# A nanobody against an AsnC family transcriptional regulator

Target, an AsnC family transcriptional regulator from Paracoccaceae: MTICVFIQIRCKPGTTYKVAEDIALREIHSELYSTSGEYDLLMKLYIPSGEDVGKFINEHLLTIPDIERSVTTMTFKAF

Starting nanobody, numbered sequentially along the chain: QVQLVESGGGLVQAGGSLRLSCAASGFTYGVIRMAWYRQAPGKEREWVAAIGIAFGITRYADSVKGRFTISRDNAKNTVYLQMNSLKPEDTAVYYCNVRERDDYGGRYDYWGQGTQVTVSA

Modelled complex:
Amino acid sequence: MTICVFIQIRCKPGTTYKVAEDIALREIHSELYSTSGEYDLLMKLYIPSGEDVGKFINEHLLTIPDIERSVTTMTFKAF
Amino acid sequence: QVQLVESGGGLVQAGGSLRLSCAASGFTYGVIRMAWYRQAPGKEREWVAAIGIAFGITRYADSVKGRFTISRDNAKNTVYLQMNSLKPEDTAVYYCNVRERDDYGGRYDYWGQGTQVTVSA
């Protein structure tokens, strides 16, 4: 009864690995990677169905210092 | 062989202070965080505080925020928990936890034997 969500995270310059440590201490992700391109981190997590995804992200992720923006991709079906 | 040795527990009056220590050794991979957990009689083990090794970021359970401080000594692989303004509800066995990450992303948790903290009213 969870949905799989991917979040791309852009961090202030020079802060990516510090942000990654903060995320890891919160234990909210199933997978977390540093990435090339427009965003710095890619996070996979599972959110209980019926939970407000936007509220979850605002409360648990966007309170982390040095995150500039995030993009959330909801998933529907795994193959 | 990973070894975690907790110390510093004891009996203290409410309002008092204690400082817990955990000396850690024998790791194969890289330690990424150290943490304290506690377990009161008849309750499940609960997380208390954690500290990241690379940047020293700290997090606390709401029940201890402002009263407890986690810190570490990088040179000795030792983590500390300074516990101030202790309350009877802080009475528990306190466990040190250390997490490693291997080269493939595997996470391994190691636990100490625990140290008793008893806070009298």
């Amino acid at each position: 009864m969870t949905i799989c969500v991917f979040i791309q995270i852009r961090c202030k310059p020079g802060t990516t690995y510090k942000v990654a440590e903060d995320i890891a201490l919160r234990e909210i992700h199933s997978e977390l990677y540093s990435t090339s391109g427009e965003y710095d981190l890619l996070m996979k997590l599972y959110i209980p169905s019926g939970e407000d995804v936007g509220k979850f992200i605002n409360e648990h992720l966007l309170t982390i210092p040095d995150i500039e923006r995030s993009v959330t991709t909801m998933t529907f079906k795994a193959f | 062989q990973v070894q975690l040795v907790e110390s510093g527990g004891g009996l203290v009056q409410a309002g008092g202070s204690l400082r817990l220590s955990c000396a850690a050794s024998g790791f194969t991979y890289g330690v990424i965080r150290m943490a304290w957990y506690r377990q009161a009689p008849g309750k499940e083990r609960e997380w208390v505080a954690a500290i990241g090794i690379a940047f020293g970021i700290t997090r606390y359970a709401d029940s201890v925020k402002g009263r407890f401080t986690i810190s570490r000594d990088n040179a000795k692989n030792t983590v500390y928990l300074q516990m101030n303004s202790l309350k009877p509800e802080d009475t528990a066995v306190y466990y040190c936890n250390v997490r490693e990450r291997d080269d493939y992303g595997g996470r391994y948790d190691y636990w100490g034997q625990g140290t008793q903290v008893t806070v009298s009213a």

All structures and binding effects described here came from computation, not from experiment.

## CDR2 and the target helix

Round 1 made the swap F55R in the nanobody's CDR2, and predicted binding was much weaker. F55 had rested against Y17, K18 and E21 on a target helix, with a backbone hydrogen bond to E21. The arginine variant could not be placed reliably on the target. A flat, nonpolar ring probably suited this surface better than a flexible, charged chain, even with an acid nearby. The starting design remained the parent.

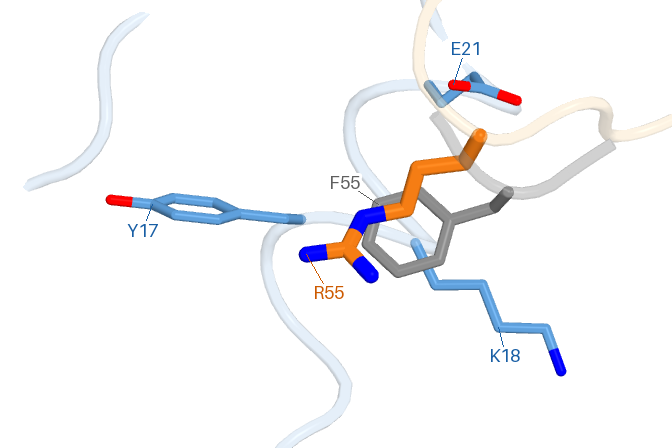
F55R beside target Y17, K18 and E21, with the old side chain in gray, the new one in orange and the target's residues in blue. Here and below, any dashes link polar atoms that lie close in one sampled model; some don't hold up in repeat predictions, and the text doesn't count them.

Round 2 tried A50R, also in CDR2, and gave stronger predicted binding. The alanine had only grazed target L25. Arginine reached far enough to lie against L25 and E27, donate a hydrogen bond to the L25 backbone and form a salt bridge with E27. The gain likely came from pairing a long aliphatic stem with a positive tip, where the target offered a leucine close to an acid. This variant became the parent.

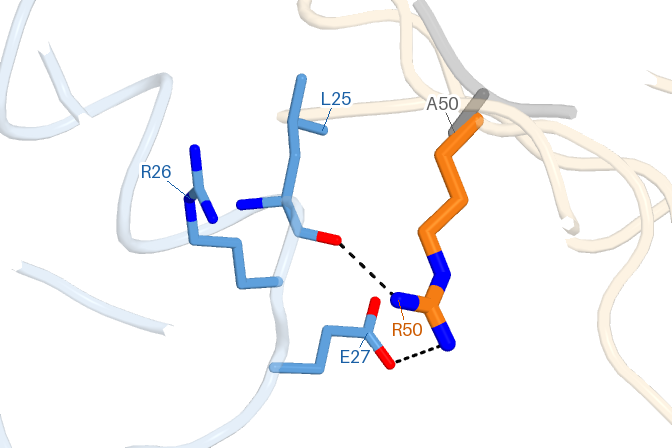
A50R with target L25, R26 and E27.

Round 3 combined R50W with I53V, and predicted binding fell far below the parent's. No trustworthy model of the complex emerged. Tryptophan could not have reproduced the salt bridge from R50 to target E27, and its bulk may have been hard to accommodate. I53 had made only glancing contact with target E21, but the two swaps were not tested separately, so neither could be blamed alone.

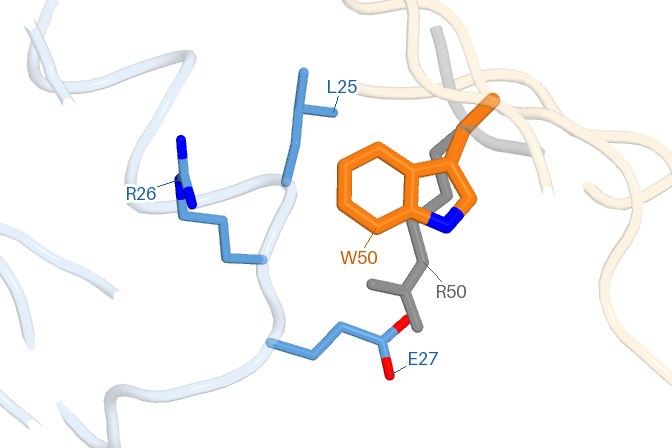
R50W with target L25, R26 and E27.

With F55L in round 4, predicted binding was again much weaker. Leucine kept the contacts with target K18 and E21, including the backbone hydrogen bond, but no longer reached Y17. Since leucine is also hydrophobic, the result suggested that position 55 needed more than a greasy side chain: the reach and flat face of the ring seemed to matter.

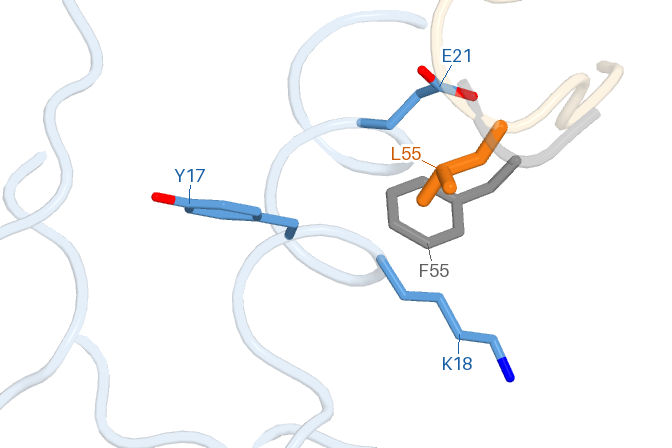
F55L with target Y17, K18 and E21.

## CDR1 and CDR2 along the target's acidic residues

Round 5 reversed a charge in CDR1 with R33E, which weakened predicted binding. Both side chains touched target L25, but the arginine's salt bridge with target E27 gave way to two negative charges close together. A hydrogen bond from nanobody R107 to the backbone of target S30 also disappeared. Turning attraction into repulsion was the most likely cause.

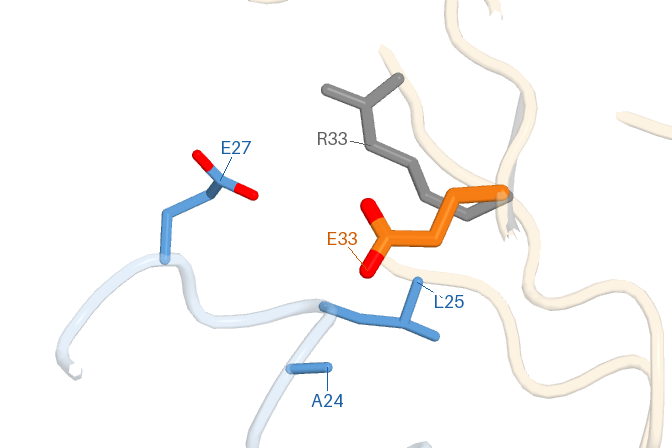
R33E with target A24, L25 and E27.

Round 6 tested F55K, and predicted binding became much weaker. As with arginine, the variant had no dependable position on the target. Lysine could in principle have paired with target E21, but it lacked the ring that had covered Y17, K18 and E21, and it may also have been repelled by K18.

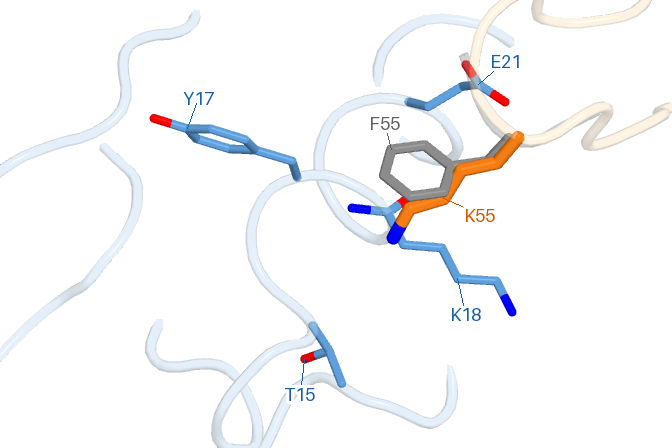
F55K, laid onto the parent's pose, with target Y17, K18 and E21.

In round 7, the CDR2 swap I57R led to weaker predicted binding. I57 had nestled among target K18, E21, D22 and L25. Arginine kept the contact and backbone hydrogen bond with E21 and added a salt bridge with D22, but it lost touch with K18 and L25. Elsewhere, nanobody R107 gained a hydrogen bond to the backbone of target H29. The new polar bonds apparently did not make up for the close fit of a compact hydrophobic residue.

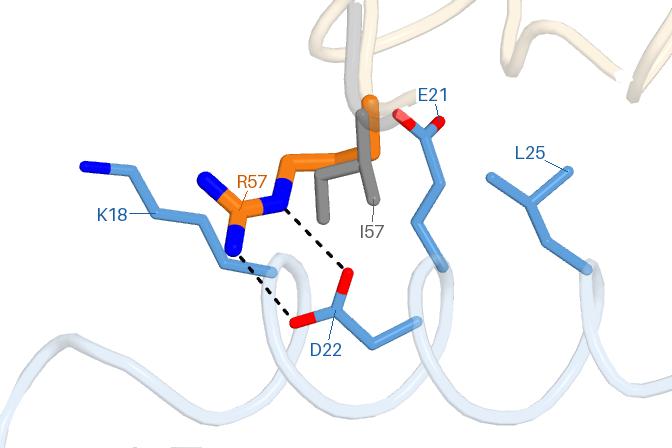
I57R with target K18, E21, D22 and L25.

Round 8 paired R50Y with G56P, and the predicted binding was far weaker. Tyrosine still met target L25 but gave up the hydrogen bond to its backbone and the salt bridge with E27. Proline, which has no backbone NH to donate, lost the bond that G56 had made to target E21.

The changes spread further along the nanobody. R33 lost its salt bridge with target E27, I57 its hydrogen bond to E21 and R59 its contact with L25, although the I53 backbone gained a bond to E21. Either swap could have unsettled the interface.

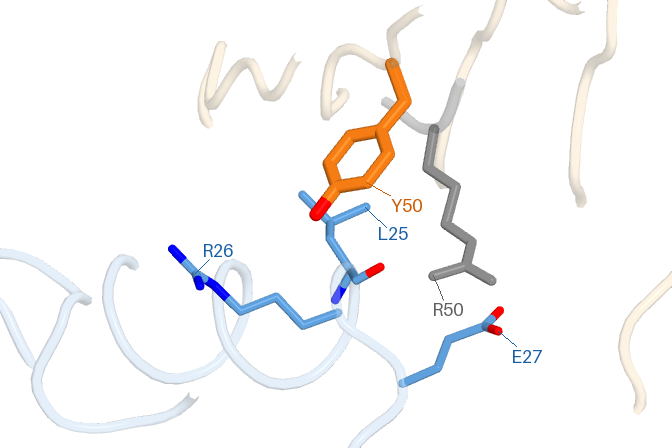
R50Y with target L25, R26 and E27.

Round 9 introduced G52K and G56R together in CDR2, and predicted binding weakened sharply. The modelled complex was too uncertain to show new contacts. In the parent, G52 had just brushed target E21 and L25, while G56 had bonded to E21 through its backbone. Glycine takes little room and allows unusual backbone angles, so long side chains may have crowded or reshaped the loop. The effect of each swap alone remained unknown.

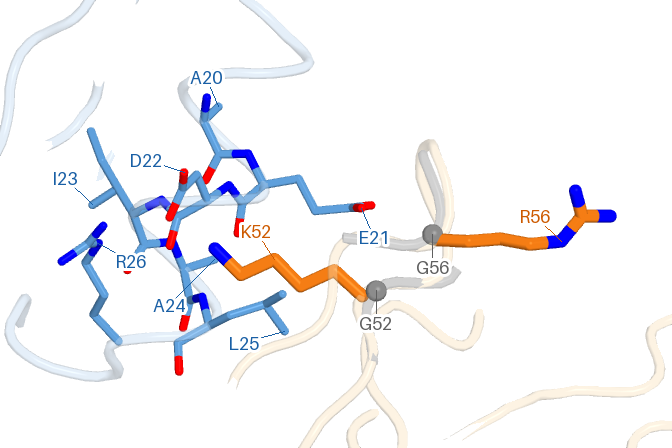
G52K and G56R, laid onto the parent's pose, with the target stretch from A20 to R26.

## Target E27 and the neighbouring helix

Round 10 moved to CDR3 with R99K, and predicted binding was essentially unchanged. Lysine lay against target E27 without forming the arginine's salt bridge, and nanobody R107 picked up a hydrogen bond to the backbone of target H29. A long, positive side chain near the acid may have been enough, even without that particular bridge. The parent kept R99.

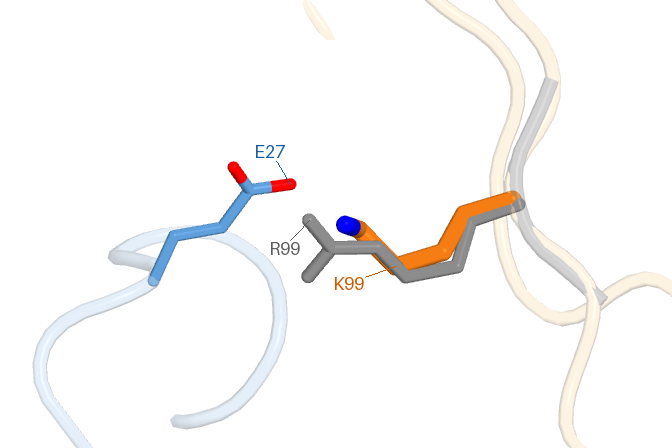
R99K with target E27.

R50K, in round 11, also left predicted binding about the same. Lysine preserved the contact with target L25, the hydrogen bond to its backbone and the salt bridge with E27, giving up only the close packing against E27. This supported the idea that position 50 called for length and positive charge, which either residue could supply. R50 stayed in the parent.

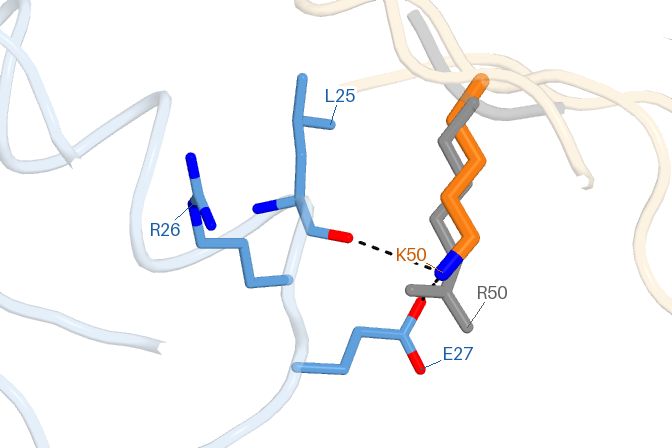
R50K with target L25, R26 and E27.

Round 12 tried I57F and produced weaker predicted binding. The ring touched target K18, E21 and D22, and the backbone hydrogen bond to E21 survived, but the contact with L25 was lost. Nanobody I53 gained a backbone bond to E21. Phenylalanine is hydrophobic like isoleucine, so its larger, rigid shape was a plausible reason for the decline.

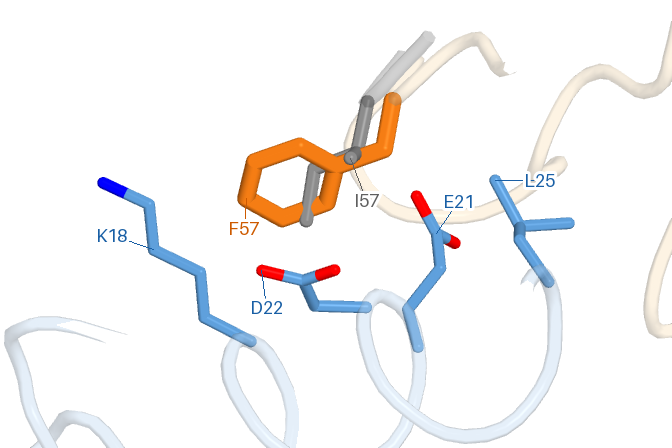
I57F with target K18, E21, D22 and L25.

Round 13 removed a side chain altogether with R99G, and predicted binding weakened. The salt bridge with target E27 was gone, and glycine made no lasting contact in its place. Read alongside R99K, this suggested that a long, basic residue here did useful work. Glycine may also have made CDR3 more flexible.

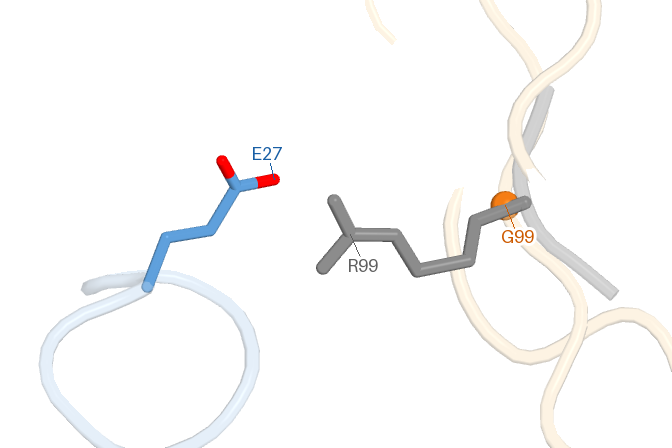
R99G with target E27.

## The helix face and the CDR loops

Round 14 joined R33Y to F55D, and predicted binding was far weaker than the parent's. The variant found no convincing binding position. Tyrosine removed the charge with which nanobody R33 had paired with target E27, while aspartate replaced the ring at 55 with a negative charge near target E21. The earlier results at 55 made F55D a likely contributor, but this round could not separate the two.

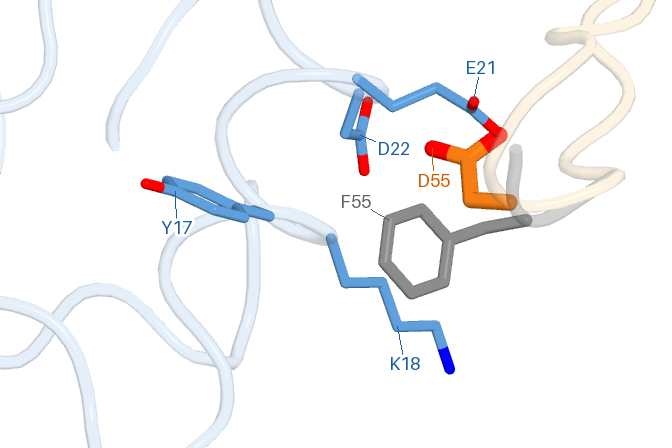
F55D, laid onto the parent's pose, with target Y17, K18, E21 and D22.

For I57Y in round 15, the prediction was much weaker binding. Like phenylalanine, tyrosine touched target K18, E21 and D22, kept the backbone hydrogen bond to E21 and missed L25. This reinforced the impression that aromatic rings fitted poorly at 57. The contacts did not explain why tyrosine fared worse than phenylalanine.

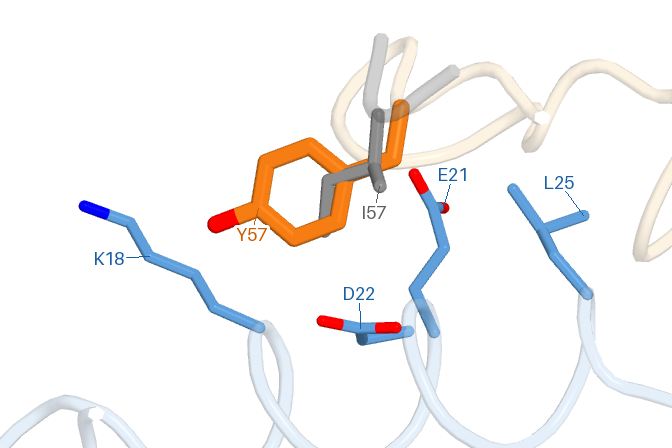
I57Y with target K18, E21, D22 and L25.

Round 16 combined R50A with I57V, and predicted binding came out weaker. Valine kept all of isoleucine's contacts, including target L25, and nanobody I53 gained a backbone hydrogen bond to target E21. Alanine at 50, however, only skimmed L25 and lost both the hydrogen bond and the salt bridge with E27. Because this undid the swap from round 2, R50A probably accounted for the loss, although valine's own effect was not isolated.

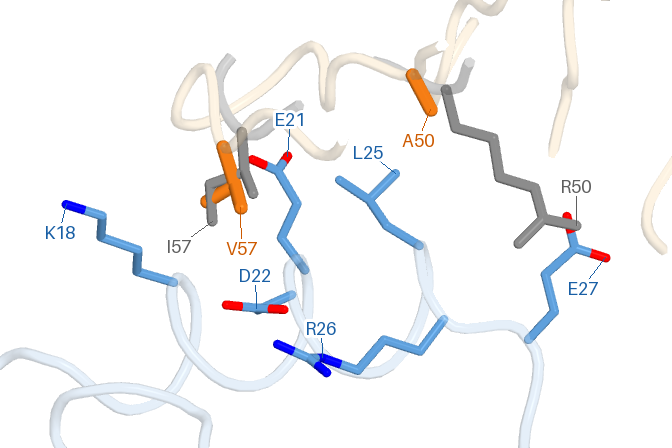
I57V and R50A with target K18, E21, D22, L25, R26 and E27.

Round 17 brought together I57L and the CDR3 swap R107Y, and predicted binding was stronger. Leucine held on to target K18, E21 and D22 and to the backbone hydrogen bond with E21, but not to L25, so that contact was evidently dispensable in this variant. R107 had been hydrogen-bonded to target H29 and the S30 backbone, whereas tyrosine only brushed those residues.

The gains appeared elsewhere in the nanobody. I53 made a backbone hydrogen bond to target E21, R99 settled against E27, and the Y104 backbone bonded to Y33 on a target strand. CDR3 may have found a better seat, but neither swap could be credited alone. Both were carried forward.

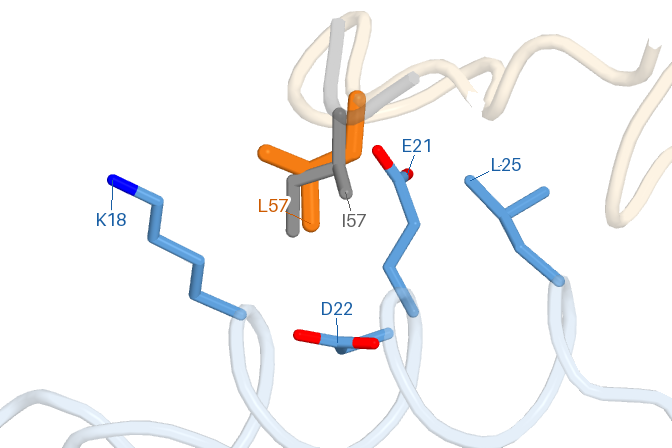
I57L with target K18, E21, D22 and L25.

## What the target wants from a binder

The best design overall came from round 17 and carried A50R, I57L and R107Y. Its predicted binding was stronger than that of the starting nanobody, and its interface was modelled with moderate confidence.

Final nanobody: QVQLVESGGGLVQAGGSLRLSCAASGFTYGVIRMAWYRQAPGKEREWVARIGIAFGLTRYADSVKGRFTISRDNAKNTVYLQMNSLKPEDTAVYYCNVRERDDYGGYYDYWGQGTQVTVSA

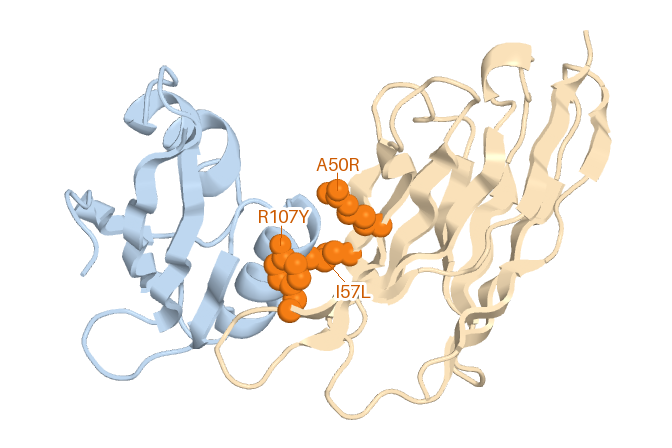
The whole final complex, with the target in pale blue, the nanobody in pale orange and the side chains that differ from the start as orange spheres.

On the target helix, the predictions favored a CDR2 loop whose backbone, from I53 through L57, hydrogen-bonded to target E21. They favored phenylalanine at nanobody position 55, covering target Y17, K18 and E21, and a medium-sized aliphatic residue, isoleucine or leucine, at 57. Keeping the glycines at 52 and 56 looked prudent, though they were changed only in paired swaps.

Around target L25 and E27, the predictions favored long, positive side chains at nanobody positions 33, 50 and 99. Arginine served at each, and lysine did about as well at 50 or 99. In the final model, framework residue Y37 also hydrogen-bonded to target E27, and the backbone of nanobody Y104 and G105 bonded to target Y33 and L32, though these positions were never varied.

The predictions argued against charged residues or leucine at 55, aromatic residues or arginine at 57, an acid at 33 and very small residues at 50 or 99. Aromatic residues at 50 also fared badly, but only in combination with other swaps. Overall, added positive charge was favored where it reached target E27, while the helix face favored well-fitted hydrophobic side chains.